User: The target is homocitrate synthase from Mycolicibacter arupensis, possibly just one domain of it.

Target sequence: FVATYGRCAGPLRLGRWRCLDADQPAARLGLQGRTYQATIAIGDRAGTCTAAANGPLAALTEMLYAQGITLEILGFHQLDCGTETATFIHGSNGRETAWAVGFAPDAASSAVDAVVTCVNRLLTAGSAPPAG

Starting minibinder: MDEEMEEVQKILDRALEKTNLSEEEKRRQKIRLVGIFLPLKDELDEDVDVEKLIRLGVESLEAMAEYLKEKGKYEKFKKAVKEFGGQ

Backbone model:
Amino acid sequence: FVATYGRCAGPLRLGRWRCLDADQPAARLGLQGRTYQATIAIGDRAGTCTAAANGPLAALTEMLYAQGITLEILGFHQLDCGTETATFIHGSNGRETAWAVGFAPDAASSAVDAVVTCVNRLLTAGSAPPAG
Amino acid sequence: MDEEMEEVQKILDRALEKTNLSEEEKRRQKIRLVGIFLPLKDELDEDVDVEKLIRLGVESLEAMAEYLKEKGKYEKFKKAVKEFGGQ
Repeated sequence: FVATYGRCAGPLRLGRWRCLDADQPAARLGLQGRTYQATIAIGDRAGTCTAAANGPLAALTEMLYAQGITLEILGFHQLDCGTETATFIHGSNGRETAWAVGFAPDAASSAVDAVVTCVNRLLTAGSAPPAG
Repeated sequence: MDEEMEEVQKILDRALEKTNLSEEEKRRQKIRLVGIFLPLKDELDEDVDVEKLIRLGVESLEAMAEYLKEKGKYEKFKKAVKEFGGQ
């Protein structure tokens, strides 16, 4: 099942993901929220991206937008699967939509995994012939 | 908060508890069926009994498909299975 819907192989790969100010109390954060950093690879190109946002998904979508990748999250659902959390994301790039699932022990990492999978499905669908 | 999905999960958990599946297999079936239901939920109307749909899905995707075909939702079901169900 995971091989069918999760971990879609594709041009987008996410390397190190971290919150640079995770130890700072929430009361000390400004309106921009926390600062996140990730290594983002698209095809043969890779770079470190940083974004400030009120959560990891908002930060990731900002980083992707800066790389020319549009994703709007239309639907979101999380499911506790014992040792892992499953995250289901319905995403749009403005032309097409796709559902994807991500998995990780914690909710934030699971959601990030789902976004990466969703983006790769959208990127792959744009380069492949339509299936009826 | 998605209250519809909480109710769906409760129905699904009850149906799976009646099976002889291992806990790992129950988790796999739950993920599969939640994944199939999510794209469908906005397409379902009052003619579809969600509790029956879920119970049928625990039996088999074929049973679920036959019920949705009777309700005129088969094409949307096929798309959802292509996106979320196993190949």

All structures and outcomes here are computed predictions, untested by experiment.

Does Met5Thr+Gln9Phe+Val81Phe+Phe84Ile in the binder undermine what the starting design does well?

Expert: Yes, it is predicted to undermine it badly. At the start, binder Met5 rests against target His77, while Gln9 hydrogen-bonds to that histidine and touches target Leu79. The backbones of binder Val81 and Phe84 bond to target Tyr5, and the Phe84 ring meets the target's Tyr5, Phe88 and Trp99. The mutant has no reliable placement, so no single change can be blamed. The starting design remains the baseline.

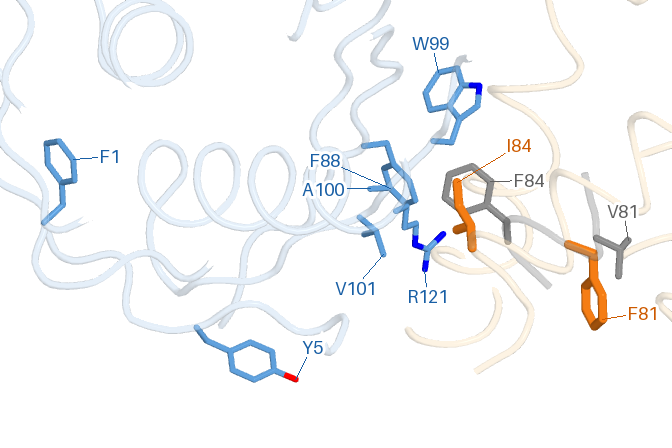
Phe84Ile and Val81Phe, with old side chains in gray, new ones in orange and target residues, including Tyr5, Phe88 and Trp99, in blue. Throughout, dashed lines are the polar contacts of just the one model drawn; the text follows the consensus of the predictions, so the two can differ.

User: Does Gln9Ala+Gln29Phe+Gly35Ala+Leu38Met make this a weaker binder?

Expert: Yes, far weaker in the prediction. Binder Leu38 in the second helix lies against target His77, Phe88 and Trp99, Gly35 grazes target Phe88, and Gln29 has no lasting contact. Alanine at binder position 9 cannot make the side-chain hydrogen bond to target His77, which may contribute, but the mutant's placement is too uncertain to tell.

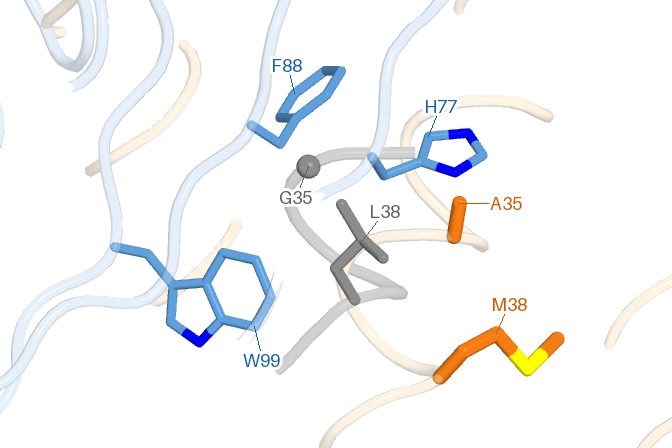
Leu38Met and Gly35Ala near target His77, Phe88 and Trp99, with the mutant laid onto the baseline's pose.

User: After Pro39Asn+Gly85Ala, does the binder attach better?

Expert: No, it is expected to attach less well. Binder Pro39 sits against target Trp99, and the backbone of Gly85, in the binder's tail, bonds to target Tyr5. A polar asparagine may suit the tryptophan poorly, or the tail may need glycine's flexibility. With no dependable pose, both remain guesses.

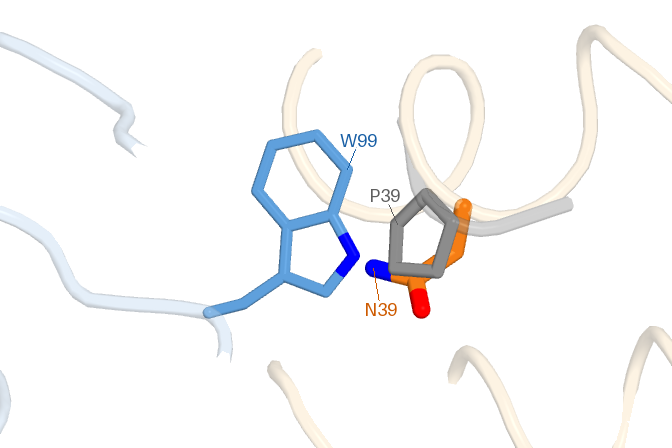
Pro39Asn beside target Trp99.

User: What's the effect of Gln9Glu on binding?

Expert: Positive, as modelled. In the binder's first helix, Glu9 keeps glutamine's hydrogen bond to target His77 and its contact with target Leu79. The shape is similar, but a charged carboxylate may be a stronger partner for histidine. The gain comes even though binder Val81 loses its backbone bond to target Tyr5. This mutant becomes the baseline.

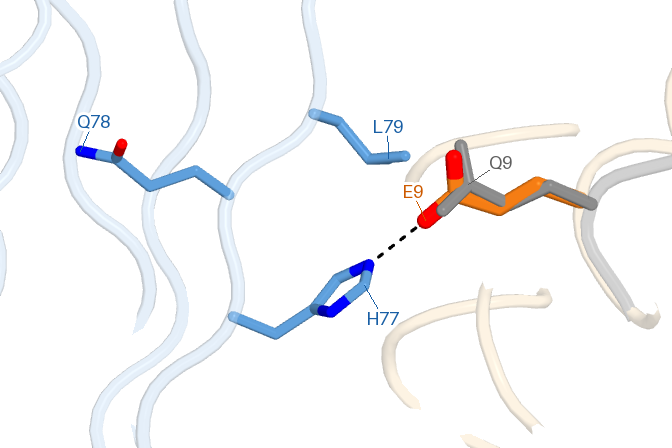
Gln9Glu with target His77, Gln78 and Leu79.

User: Does Pro39Ala undermine what the baseline does well?

Expert: No, it is predicted to build on it. Binder Ala39 leans on target Trp99 as the proline does, so the contacts alone don't explain the gain. Alanine restores a backbone NH and favors helices, which may steady this part of the second helix while keeping a small nonpolar group against the tryptophan. Ala39 joins the baseline.

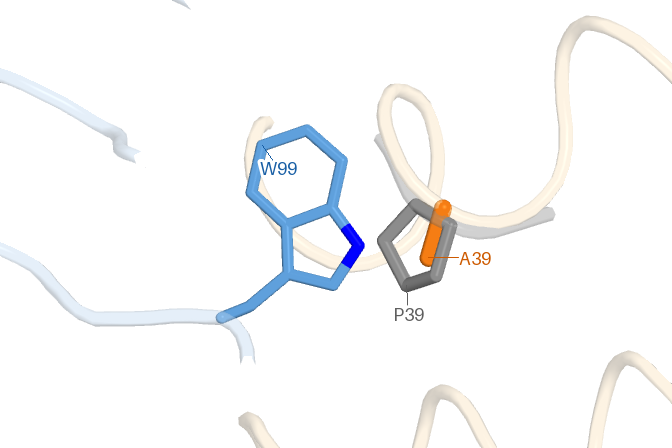
Pro39Ala next to target Trp99.

User: Does Glu83Gln weaken the binder?

Expert: No, predicted binding is about unchanged. In the binder's last helix, either residue touches target Trp99 and bonds through its backbone to target Arg121. Glutamine, whose amide can donate a hydrogen bond, adds one to the backbone of Trp99, but that brings no clear benefit. The baseline keeps Glu83.

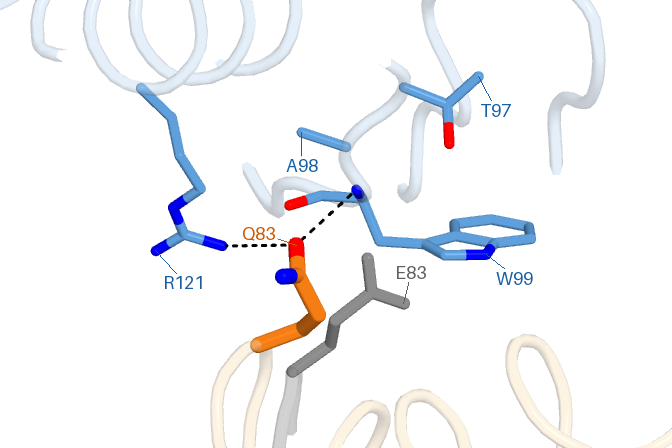
Glu83Gln near target Ala98, Trp99 and Arg121.

User: Does the binder attach better after Leu56Lys+Lys76Ala?

Expert: Yes, it is computed to attach better. Binder positions 56 and 76, in the third and last helices, have no lasting target contact before or after, so the interface offers no direct explanation. An effect on the binder's own fold or surface is possible. Both changes enter the baseline, with their separate contributions unknown.

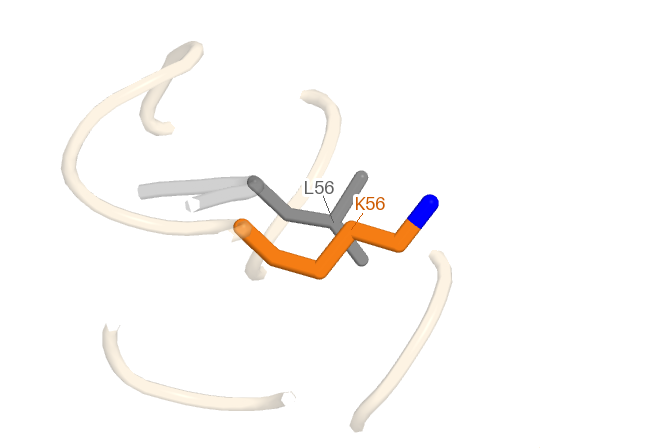
Leu56Lys, with no target residue close enough to be drawn.

User: How does Glu17Lys+Arg28Lys+Val34Tyr+Leu38Ile affect binding?

Expert: Negatively, by prediction. Binder positions 17 and 28 stay clear of the target, and Ile38 meets the same residues as leucine. Binder Val34 lies against target Leu79 and Phe88, and the larger tyrosine also reaches target His77. Meanwhile binder Met5 loses its contact with that histidine and Glu9 loses its hydrogen bond to it. The tyrosine may be crowding out the first helix, though it isn't tested alone.

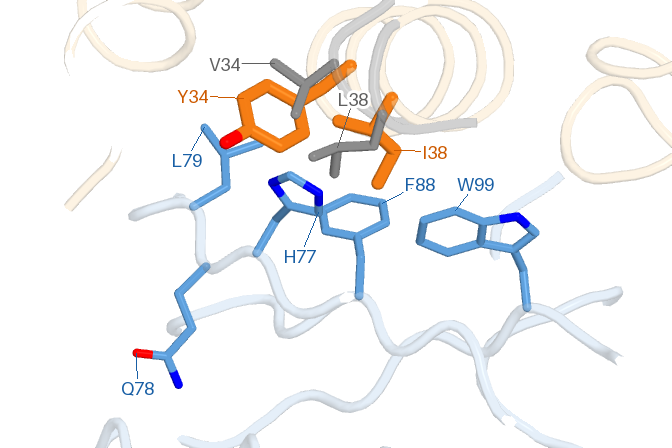
Leu38Ile and Val34Tyr among target His77, Leu79, Phe88 and Trp99.

User: Does Arg27Asn+Lys30Ile undercut the baseline?

Expert: No, it keeps pace in the prediction. In the binder's second helix, position 27 still touches target Cys81 and position 30 still touches target Leu79. Two long, positive side chains go without evident cost, which suggests that these contacts depend little on charge. The baseline stays as it is.

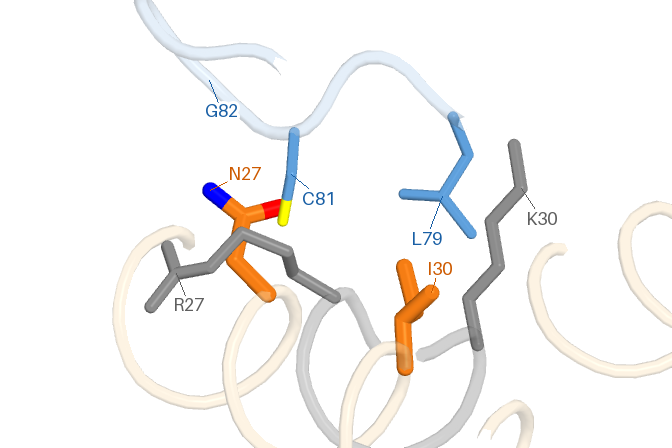
Arg27Asn and Lys30Ile beside target Leu79, Cys81 and Gly82.

User: Does Phe84Tyr make the binder weaker?

Expert: Yes, it is modelled as weaker. In the current baseline, binder Phe84 nestles against Phe88, Trp99 and Val101, a hydrophobic patch on the target's strands. Tyrosine keeps the aromatic neighbors but loses Val101, and binder Glu83 loses the hydrogen bond that it makes to the target Trp99 backbone in this baseline. The added hydroxyl probably fits this nonpolar spot poorly. Phe84 stays.

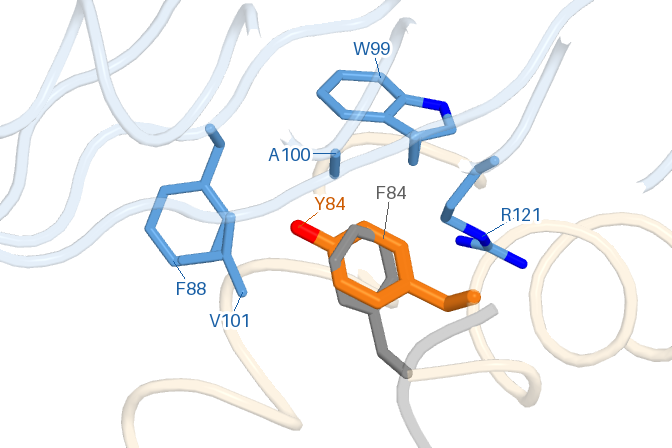
Phe84Tyr with target Phe88, Trp99, Val101 and Arg121.

User: Is attachment better after Ala39Trp?

Expert: No, it is predicted to be poorer. Binder Trp39 touches target Trp99 just as alanine does, and gains no other partner for all its bulk. The contacts don't show the cause, but since alanine also outdoes proline, the position seems to suit a small, helix-friendly residue. Ala39 stays.

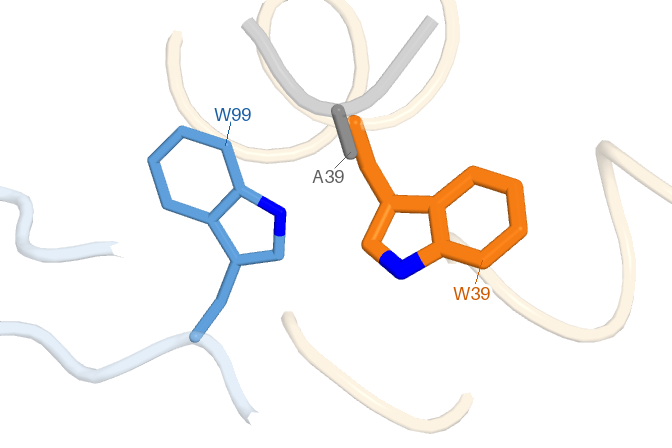
Ala39Trp against target Trp99.

User: What's the overall effect of Arg27Trp+Val34Trp+Ala39Met+Phe84Ile?

Expert: Negative in the prediction, and the binder shifts on the target. Binder Trp27 adds a hydrogen bond to the target Cys81 backbone, Trp34 extends to target His77, and Met39 stays against target Trp99. However, binder Ile84 only brushes target Phe88 and Val101, Ile31 leaves target Phe88, and Met5 and Glu9 lose their contact and bond with target His77. That last loss also accompanies Tyr34, hinting that big rings at binder position 34 displace the first helix. None of these changes is kept.

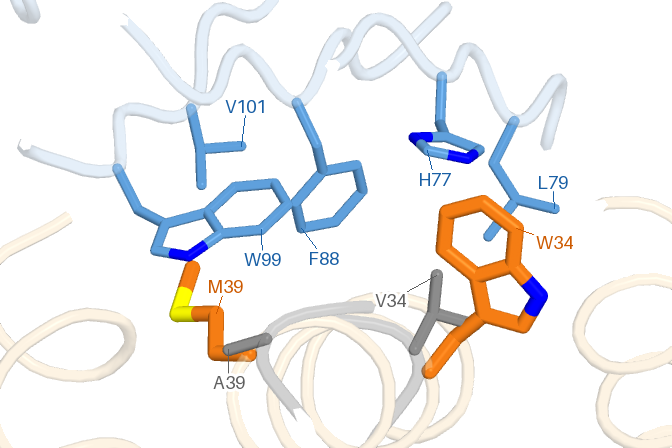
Val34Trp and Ala39Met near target His77, Leu79, Phe88 and Trp99.

User: Does Glu83Gln undermine the baseline as it now stands?

Expert: No, it is expected to keep pace. Here binder Glu83 already touches target Trp99, bonds to its backbone and forms a salt bridge with target Arg121. Neutral glutamine keeps the Trp99 interactions and gives up the salt bridge, so that charge pair appears dispensable. The baseline is unchanged.

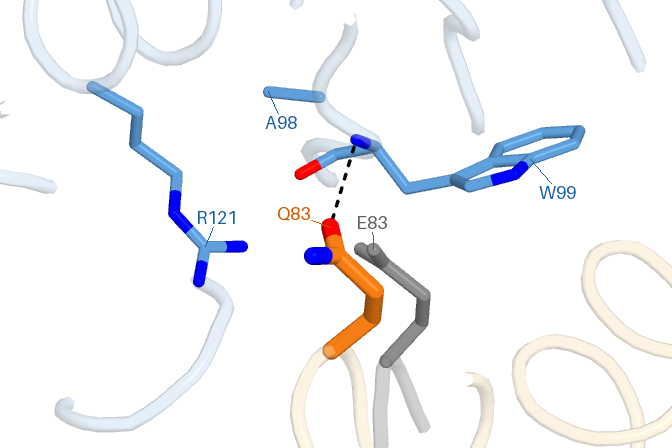
Glu83Gln with target Ala98, Trp99 and Arg121.

User: Does Arg27Asn+Phe84Val give a weaker binder?

Expert: Yes, weaker as computed. Binder Asn27 still touches target Cys81, but Val84 leaves the target's Phe88, Trp99 and Val101 and only skims its Tyr5, Gly6 and Arg121. The pose moves, and binder Glu83 loses its bond to the target Trp99 backbone. Since Asn27 is tolerated alongside Ile30, the likelier cause is valine, which may be too short to fill the ring's place.

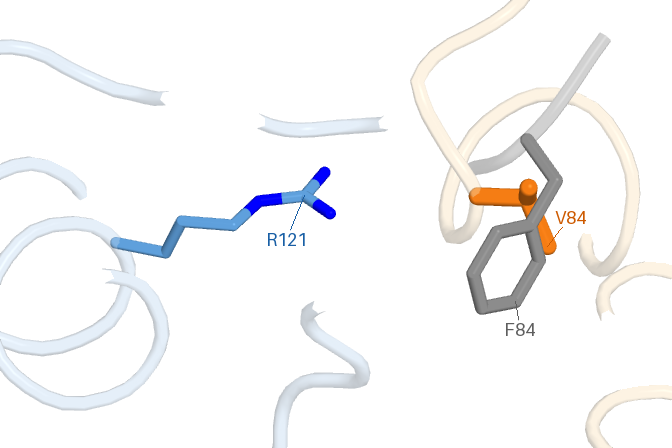
Phe84Val near target Arg121, with the baseline binder laid onto the new pose.

User: After Glu9Tyr+Ile31Leu, does the binder hold on better?

Expert: No, it is predicted to hold far less well. Binder Tyr9 still hydrogen-bonds to target His77 and lies against it and target Leu79. At binder position 31, isoleucine meets target Cys81, Phe88 and Phe103, while leucine trades Cys81 for target Phe1. These modest differences don't account for so large a drop. The lost charge at 9 or the altered branching at 31 could matter, and the baseline keeps both original residues.

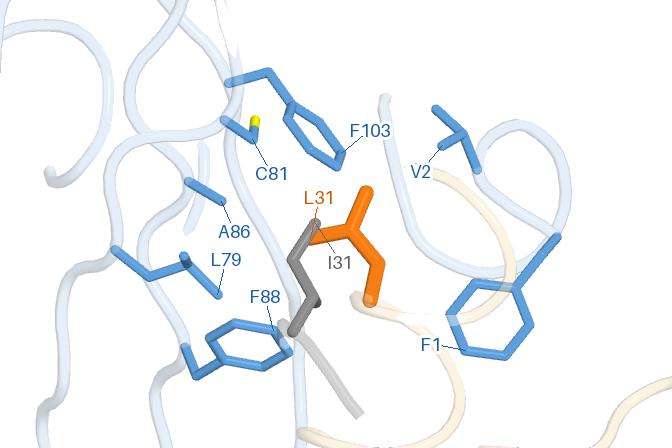
Glu9Tyr's companion change, Ile31Leu, among target Phe1, Cys81, Phe88 and Phe103.

User: What does Phe84Leu do to binding?

Expert: Negative is the predicted effect. Binder Leu84 keeps target Trp99 but loses target Phe88 and Val101, instead touching target Tyr5 and bonding through its backbone to target Arg121. The binder shifts, and its Glu83 again loses the bond to the target Trp99 backbone. This single change suggests that being hydrophobic is not enough, and that phenylalanine's flat ring matters. Phe84 stays.

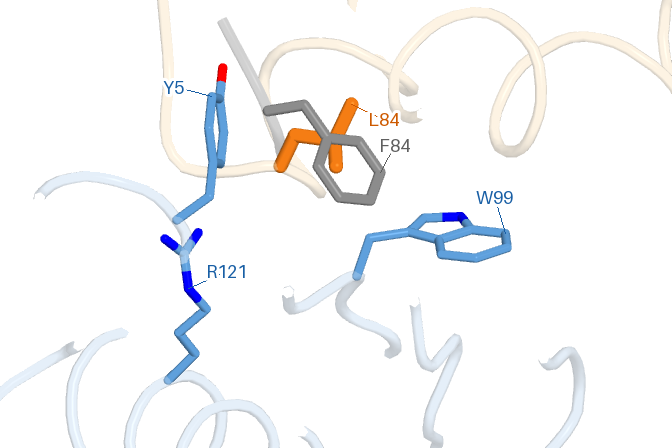
Phe84Leu near target Tyr5, Trp99 and Arg121, with the baseline binder laid onto the new pose.

User: Does Arg14Glu+Gln29Arg+Glu83Gln+Gly85Glu undermine the baseline's strengths?

Expert: No, it builds on them in the prediction. Binder positions 14 and 29 remain out of steady contact. Binder Gln83 keeps its interactions with target Trp99 and replaces the salt bridge to target Arg121 with a bond from its own backbone. Binder Glu85 lightly touches that arginine, whereas Gly85 has no lasting contact in the baseline. An acid near arginine may help, but the contact is faint. Glu83Gln alone is neutral, so the gain probably needs one or more of the other changes. All four enter the baseline.

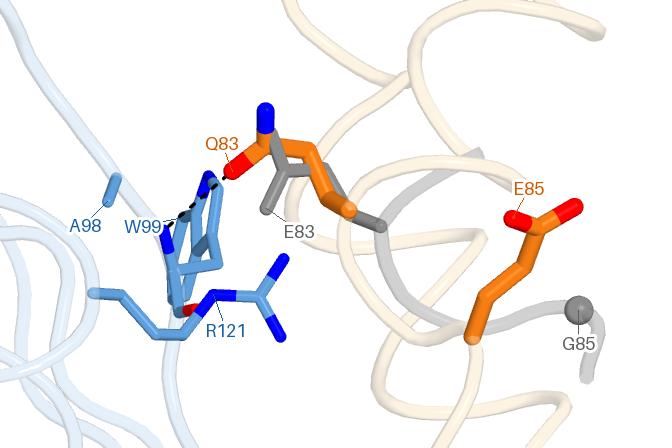
Glu83Gln and Gly85Glu beside target Ala98, Trp99 and Arg121.

User: Does Leu38Glu+Phe84Ile weaken binding?

Expert: Yes, predicted binding is far weaker, and the binder has no trustworthy placement. Binder Leu38 and Phe84 both cover target Phe88 and Trp99, with the leucine also reaching target His77 and the phenylalanine target Val101. Putting a charge at one position and removing the ring from the other probably spoils this hydrophobic center, though their shares can't be separated. Neither is kept.

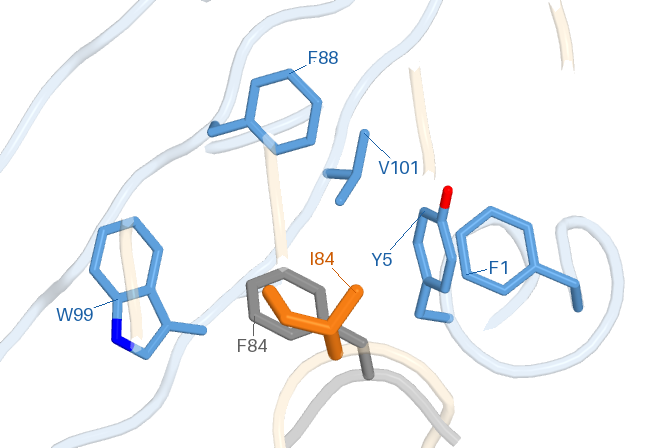
Phe84Ile near target Tyr5, Phe88, Trp99 and Val101.

User: Does the binder attach better with Ala63Lys?

Expert: No, it is expected to attach about as before. Position 63, in the binder's fourth helix, makes no steady target contact as either alanine or lysine, which fits the lack of effect. The baseline keeps Ala63.

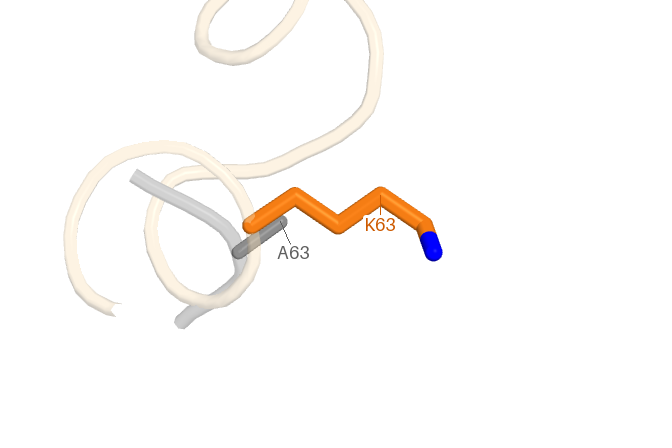
Ala63Lys, with no target residue near enough to be shown.

User: Which design is best overall?

Expert: The baseline carrying Gln9Glu+Arg14Glu+Gln29Arg+Pro39Ala+Leu56Lys+Lys76Ala+Glu83Gln+Gly85Glu. It is predicted to bind far better than the starting design, and its modelled interface is confident.

Its sequence is: MDEEMEEVEKILDEALEKTNLSEEEKRRRKIRLVGIFLALKDELDEDVDVEKLIRKGVESLEAMAEYLKEKGKYEAFKKAVKQFEGQ

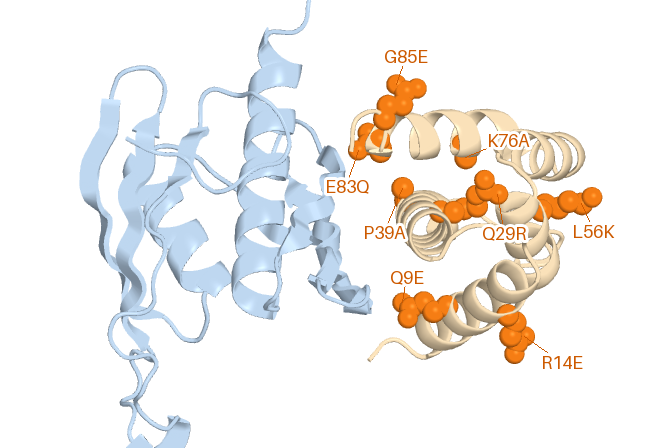
The whole final complex, with the target in pale blue, the binder in pale orange and side chains that differ from the start as orange spheres.

User: What does this target want from a binder?

Expert: The predictions favor nonpolar side chains fitted to the target's strands around Phe88 and Trp99, with polar contacts at the edges. Binder Phe84 is the clearest preference, since both tyrosine and leucine fare worse as single changes. Binder Ile31, Val34 and Leu38 complete the hydrophobic cover, although they are only changed in combinations. Binder position 39 does best as alanine against target Trp99.

At one edge, the predictions favor glutamate at binder position 9 for target His77, with binder Met5 alongside. At the other, binder position 83 can be glutamate or glutamine, bonding to the target Trp99 backbone. In the final model, binder Gln87 also bonds to the backbones of target Trp99 and Val101, though it is never varied. Binder positions 27 and 30, touching target Cys81 and Leu79, appear tolerant, and changes away from the interface can help too.

The predictions argue against replacing binder Phe84 or putting tryptophan at 39. Less directly, they also warn against a charge at binder position 38 and against large rings at 34, which coincide with the first helix losing its grip on target His77.